# Side-chain replacements in a minibinder against an ATP synthase delta/epsilon domain

The target is a Kiritimatiellales protein containing the N-terminal domain of the ATP synthase F1 delta/epsilon subunit. The site spans several β-strands and adjoining loops, with both nonpolar and charged side chains.

Target sequence: MAKLLRVKLITPQEVAFDGTAVAVTIPAETGEMQVYQGHIPVLARIIKGIIRIENSKTFVVCFQADEGFFRVTPDEVSLLVDQVTPMSSGRS

Starting 85-residue binder: SDSKLEDLFKIIREFLKDFVGELEDLSIKELNLILELIEFIIRFVKRYKEKNEESGELADEMLEFLEKKKKKVKKARKKKKKEEQ

This is the structural model for those sequences.
Amino acid sequence: MAKLLRVKLITPQEVAFDGTAVAVTIPAETGEMQVYQGHIPVLARIIKGIIRIENSKTFVVCFQADEGFFRVTPDEVSLLVDQVTPMSSGRS
Amino acid sequence: SDSKLEDLFKIIREFLKDFVGELEDLSIKELNLILELIEFIIRFVKRYKEKNEESGELADEMLEFLEKKKKKVKKARKKKKKEEQ
Repeated sequence: MAKLLRVKLITPQEVAFDGTAVAVTIPAETGEMQVYQGHIPVLARIIKGIIRIENSKTFVVCFQADEGFFRVTPDEVSLLVDQVTPMSSGRS
Repeated sequence: SDSKLEDLFKIIREFLKDFVGELEDLSIKELNLILELIEFIIRFVKRYKEKNEESGELADEMLEFLEKKKKKVKKARKKKKKEEQ
């Protein structure tokens, strides 16, 4: 049974993603970080790079992101980013 | 647009909730990170306000809240620096 994260990616201009995911990959200041449900709490800085959101086994969304911050709890990932550009949308 | 703003404020509160209740227990490094986060969020809300004229009053209330939190964190950092001298 897949356990899901609630994910929100927000910029000053838009809510770029609001949904669920099985995994989120984040370009964190300390190195690329991959998060699944049940991850220990984290607050950290996002550096310029690619945010990857795996909504399901067959659906992946990627964003080119500038700087920001992200917060992880066991059930949630919230990302605040100055600007994002969608790079691809997976098959839905 | 009001749901967008409500979502933003909820996320901001969640970001701050993890750290607000135990400022005295945080290291100077952690207090610096929280200050950087608050300053980033202030810029974030100001940019949102510039793009969303209808939400100006709610954004101003959030900015006032954030400035008050910033002052509290700065005060805790100043106290922590004195204790470590």

All structures are computer models, and all binding effects are predicted from them rather than measured. Each step modifies the parent sequence, meaning the best design so far. Target residues are labelled as such; all others belong to the binder.

## 1. p.Lys4Arg + p.Glu36Asp

The prediction for p.Lys4Arg + p.Glu36Asp is no appreciable difference. In helix 1, Arg4 loses the lysine's contact with target Glu14 and its hydrogen bond to the backbone of target Gln13. In helix 2, the shorter Asp36 still forms a salt bridge with target Arg45. Neither replacement is kept.

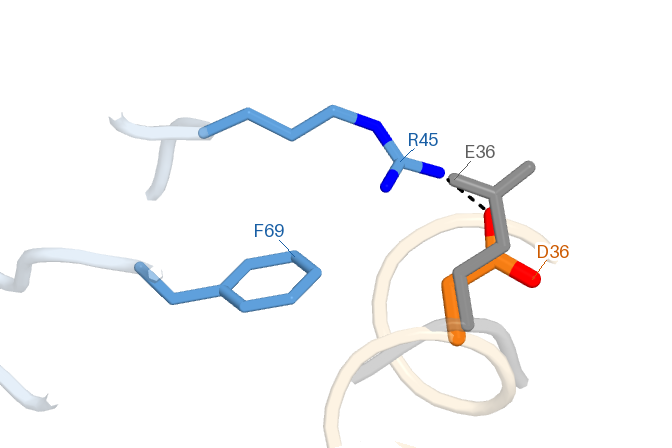
Close-up of p.Glu36Asp, with the old side chain gray, the new one orange, and target Arg45 and Phe69 blue. Throughout, dashed lines are the polar contacts of just the one model drawn; only those that persist from model to model count as bonds in the text.

## 2. p.Val20Glu

The model suggests that p.Val20Glu raises affinity. Neither residue at this loop position touches the target consistently, and Lys4 loses its hydrogen bond, so the contacts do not explain the gain. Glu20 enters the parent sequence.

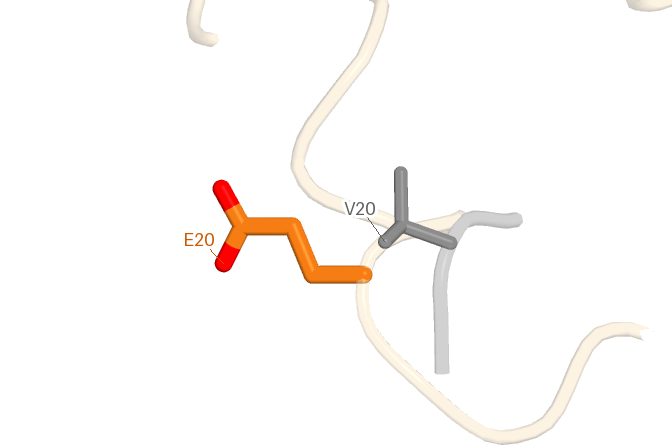
Close-up of p.Val20Glu, with no target residue near enough to draw.

## 3. p.Glu36Asp + p.Phe44Thr

With p.Glu36Asp + p.Phe44Thr in place, predicted binding falls. Phe44 in helix 2 lies against target Ile10, Thr11, Pro12 and Leu80, of which the small threonine reaches only the proline. Asp36 keeps its salt bridge and is tolerated in step 1, making lost aromatic packing the likelier cause. The pair is discarded.

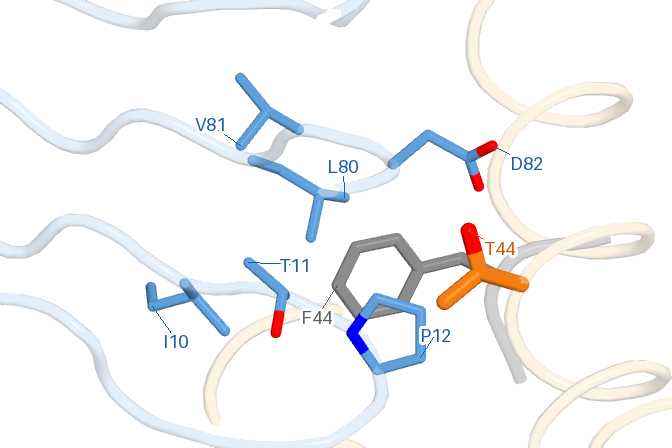
p.Phe44Thr beside target Ile10, Thr11, Pro12 and Leu80.

## 4. p.Lys4Leu

The p.Lys4Leu variant brings neither gain nor loss in modelled binding. Leucine rests against target Gln13 and Glu14, whereas the parent's lysine has no stable partner. Elsewhere, Asp7 pairs with target Lys8 but approaches the like-charged target Asp18, and Ile41 leaves target Leu80. These shifts may cancel, and the parent sequence stands.

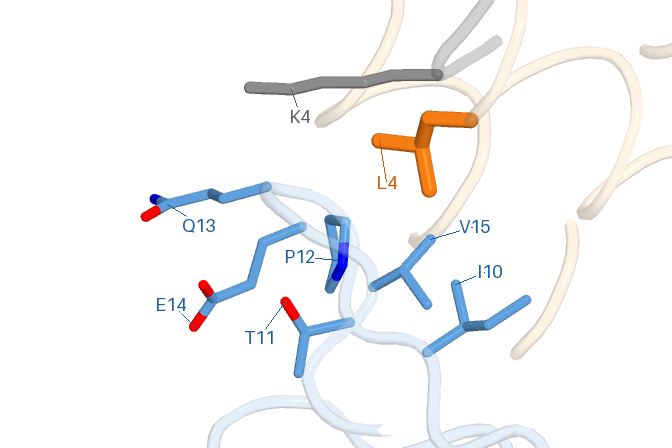
p.Lys4Leu beside target Gln13 and Glu14.

## 5. p.Lys4Leu + p.Leu8Ile

Relative to the parent sequence, computed binding improves with p.Lys4Leu + p.Leu8Ile. Leu4 again meets target Gln13 and Glu14, while Ile8, like the leucine before it, only grazes target Ile10. Asp7 pairs with target Lys8, and Arg47 gains packing against target Asp82. Since Leu4 alone is neutral, Ile8 appears to matter, by itself or with Leu4, perhaps by adjusting how helix 1 sits. Both are carried forward.

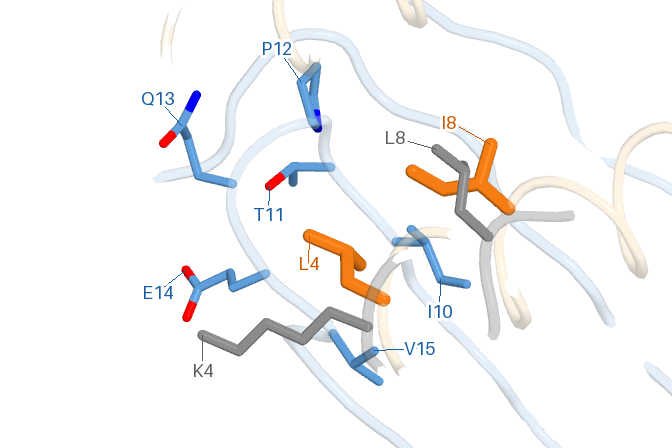
p.Lys4Leu + p.Leu8Ile beside target Ile10, Gln13 and Glu14.

## 6. p.Phe19Asp + p.Phe44Leu

With p.Phe19Asp + p.Phe44Leu, the modelled complex seems far more loosely bound. Asp19 gives up the loop's hydrophobic contact with target Leu43. Leu44 touches target Pro12 and Asp82 but no longer reaches target Ile10, Thr11 or Leu80. Two rings leave nonpolar surface at once, so their separate costs are unknown. Both replacements are dropped.

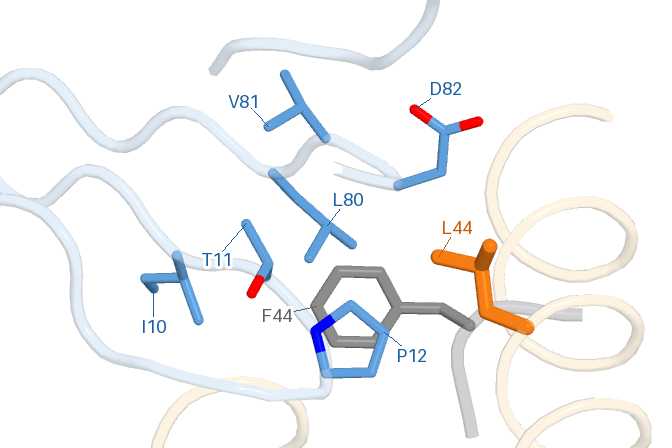
p.Phe44Leu among target Ile10, Pro12, Leu80 and Asp82.

## 7. p.Phe15Met + p.Leu37Ala

The prediction for p.Phe15Met + p.Leu37Ala is weaker binding. Phe15 in helix 1 sits among target Leu43, Phe69, Phe70, Arg71, Ser78 and Leu80, and methionine misses the first two. In helix 2, Ala37 keeps target Phe69 but also loses target Leu43. Thinner coverage of this hydrophobic patch probably explains the decline. Neither is kept.

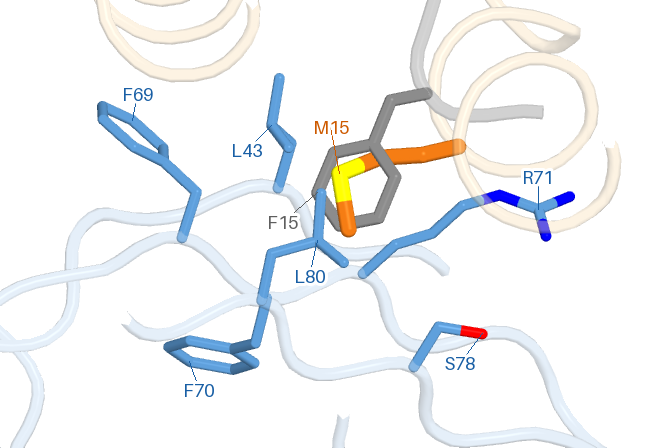
p.Phe15Met among target Leu43, Phe69, Arg71 and Leu80.

## 8. p.Ile11Pro

The model suggests that p.Ile11Pro lowers affinity. Isoleucine contacts target Lys8, Ile10 and Leu80, while proline retains only target Ile10. Proline also lacks the amide hydrogen used in helical hydrogen bonding and may distort helix 1. The parent sequence is retained.

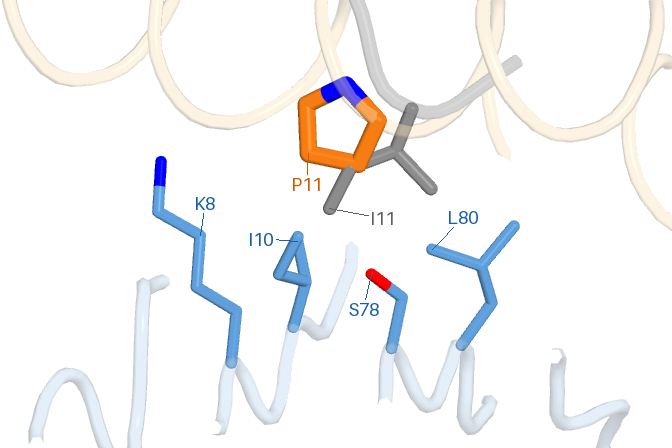
p.Ile11Pro beside target Lys8, Ile10 and Leu80.

## 9. p.Glu36Trp + p.Arg43His

With p.Glu36Trp + p.Arg43His in place, expected binding falls. Helix 2 loses two salt bridges, from Glu36 to target Arg45 and from Arg43 to target Glu67. Trp36 lies across target Arg45, Gly68 and Phe69, and His43 hydrogen-bonds to target Asp82, but these contacts apparently fail to replace the charge pairs. The variant is set aside.

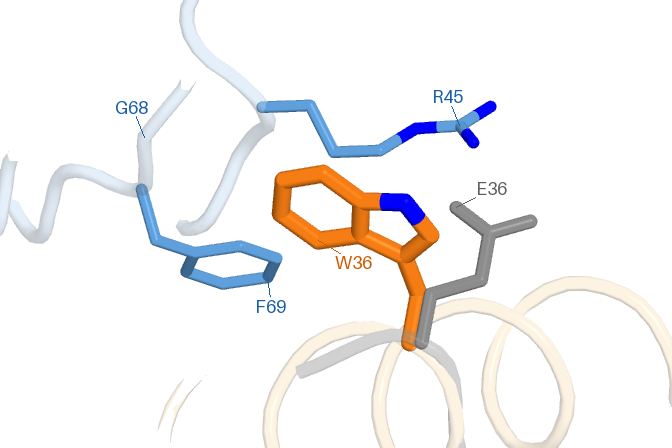
p.Glu36Trp beside target Arg45, Gly68 and Phe69.

## 10. p.Phe15Tyr + p.Phe40Trp

The p.Phe15Tyr + p.Phe40Trp variant is predicted to bind far worse and is dropped. Tyr15 keeps most of the original packing and adds hydrogen bonds to the backbone of target Phe69 and Ser78. Trp40 in helix 2 still covers target Gly68, Phe69, Leu80 and Val81, but both it and Arg43 lose target Glu67. The larger, more polar rings may fit poorly, although the contacts hardly explain so large a loss.

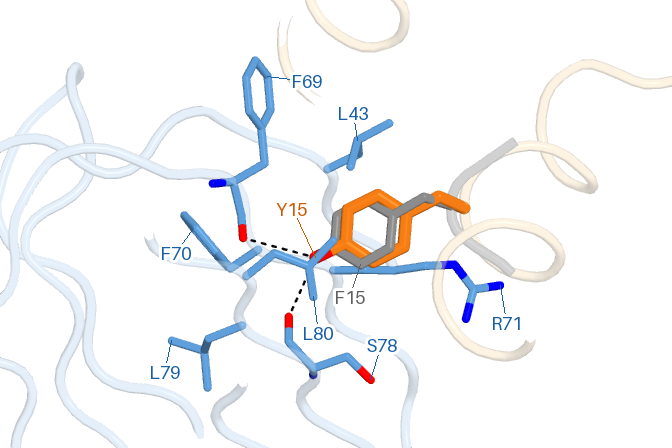
p.Phe15Tyr among target Phe69, Arg71, Ser78 and Leu80.

## 11. p.Phe15Glu + p.Asp18Trp

Relative to the parent sequence, computed binding deteriorates sharply with p.Phe15Glu + p.Asp18Trp. Glu15 pairs with target Arg71 and hydrogen-bonds to target Ser78, but abandons the hydrophobic patch and sits near the like-charged target Glu76. In the loop, Trp18 exchanges a salt bridge with target Arg71 for packing. The new polar contacts seem a poor substitute for the phenyl ring. Neither replacement is kept.

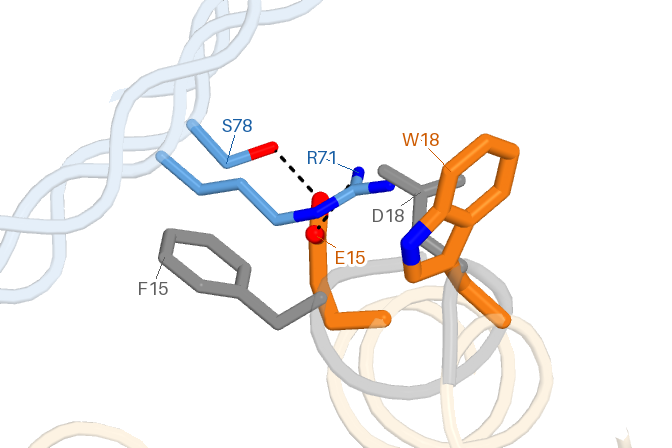
p.Phe15Glu + p.Asp18Trp beside target Arg71 and Ser78, with the old binder overlaid on the new pose.

## 12. p.Glu36Asp + p.Glu39Lys

With p.Glu36Asp + p.Glu39Lys, the modelled complex seems about as tightly bound. Asp36 preserves the bridge to target Arg45 and avoids the like-charged target Glu29, without evident benefit. Position 39 in helix 2 has no lasting target contact with either charge. The parent sequence stands.

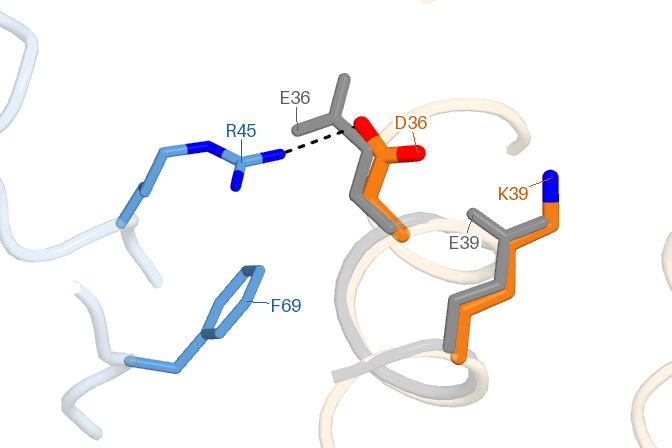
p.Glu36Asp + p.Glu39Lys with target Arg45 and Phe69.

## 13. p.Leu4Phe + p.Phe15His

The prediction for p.Leu4Phe + p.Phe15His is much weaker binding. Phe4 adds target Val15 to the leucine's contacts, but His15 holds only target Arg71 and Leu80. The smaller, more polar ring probably covers the hydrophobic patch poorly, though its effect is not isolated. The pair is discarded.

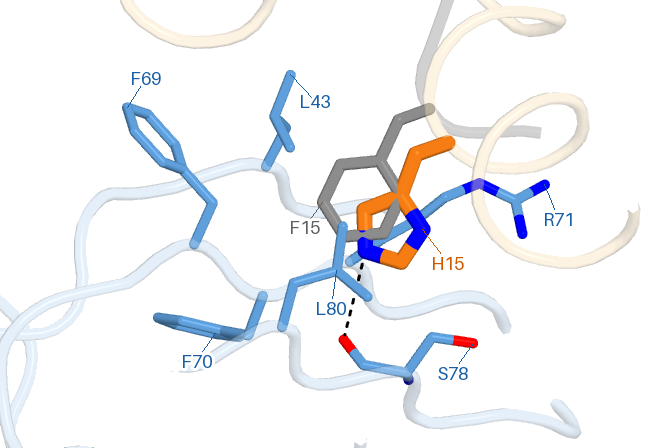
p.Phe15His among target Leu43, Phe69, Arg71 and Leu80.

## 14. p.Asp7Ala + p.Ile11Thr

The model suggests that p.Asp7Ala + p.Ile11Thr raises affinity. Ala7 surrenders the salt bridge to target Lys8 and only brushes target Ile10 and Val15. Thr11, β-branched like isoleucine, retains packing against target Ile10 and Leu80 while hydrogen-bonding to target Lys8, which also gains a salt bridge from binder Glu14. This rearranged polar network may underlie the gain. Both replacements join the parent sequence.

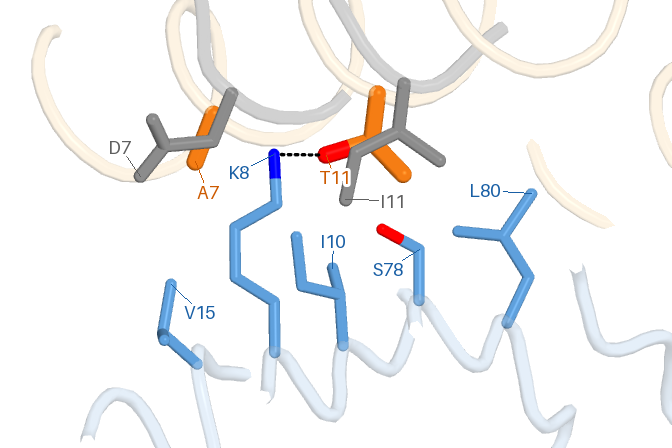
p.Asp7Ala + p.Ile11Thr beside target Lys8, Ile10, Val15 and Leu80.

## 15. p.Leu33Asn + p.Glu36Asp

With p.Leu33Asn + p.Glu36Asp in place, predicted binding stays roughly level. Asp36 again pairs with target Arg45. Positions 33 and 37 in helix 2 lose touch with target Leu43, and Thr11 loses its hydrogen bond; the contacts do not show why this costs so little. The variant is not adopted.

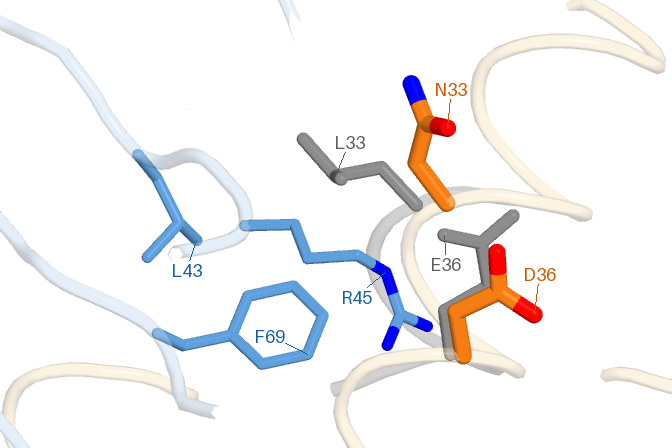
p.Leu33Asn + p.Glu36Asp beside target Leu43, Arg45 and Phe69.

## 16. p.Glu14Gln + p.Phe19Tyr

The p.Glu14Gln + p.Phe19Tyr variant shows no clear gain or loss in computed binding. Neutral Gln14 in helix 1 keeps the backbone hydrogen bond with target Arg71 but loses its links to target Lys8 and Ser78, perhaps offset by less repulsion from target Glu76. Tyr19 preserves the aromatic contact with target Leu43. The parent sequence is unchanged.

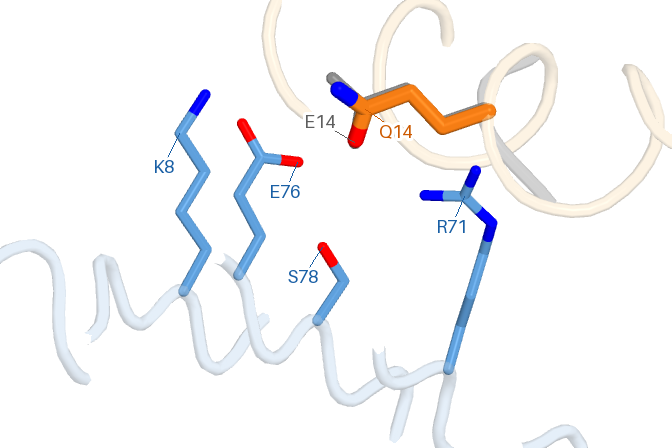
p.Glu14Gln among target Lys8, Arg71, Glu76 and Ser78.

## 17. p.Glu14Gln + p.Leu37Ala

Relative to the parent sequence, predicted binding deteriorates with p.Glu14Gln + p.Leu37Ala. Gln14 behaves as in step 16, while Ala37 reaches target Phe69 but not target Leu43. The comparison points to the alanine. Because Leu37 loses the same contact harmlessly in step 15, its overall bulk may matter more than that one contact. Neither replacement is kept.

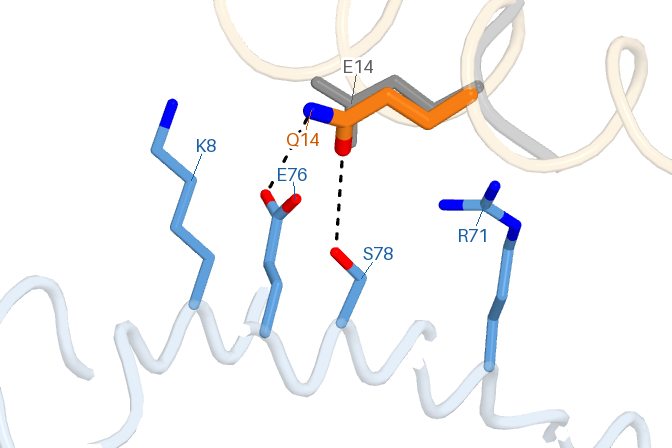
p.Glu14Gln beside target Lys8, Arg71, Glu76 and Ser78.

## Final design and target preferences

The best design is that of step 14, carrying p.Lys4Leu + p.Asp7Ala + p.Leu8Ile + p.Ile11Thr + p.Val20Glu. It is predicted to bind far better than the starting binder, and its interface is modelled with confidence.

Final sequence: SDSLLEAIFKTIREFLKDFEGELEDLSIKELNLILELIEFIIRFVKRYKEKNEESGELADEMLEFLEKKKKKVKKARKKKKKEEQ

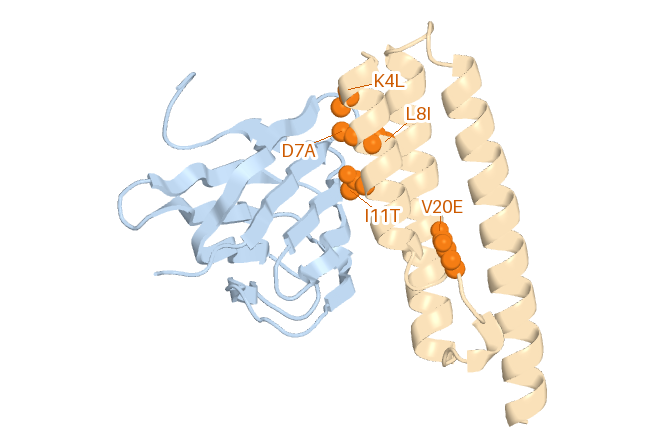
The final complex, with the target pale blue, the binder pale orange, and side chains that differ from the start as orange spheres.

The predictions favor a hydrophobic core of Phe15, Leu37, Phe40 and Phe44, laid by two helices over target Ile10, Pro12, Leu43, Phe69 and Leu80. An aromatic residue at position 19, either phenylalanine or tyrosine, extends this cover.

Around the core, they favor complementary charges: Asp18 for target Arg71, either acid at position 36 for target Arg45, Arg43 for target Glu67, and the untested Arg47 for target Asp82. The computed gains arise at the margins, from Leu4 with Ile8, Ala7 with Thr11, and Glu20 outside the contact surface.

The predictions disfavor proline at position 11, alanine at position 37, and trading away the salt bridges at positions 36 and 43 together. Every variant replacing Phe15, Phe40 or Phe44 also fares worse, although each carries a second replacement. On this evidence, the favored binder keeps those three phenyl rings and varies the residues around them.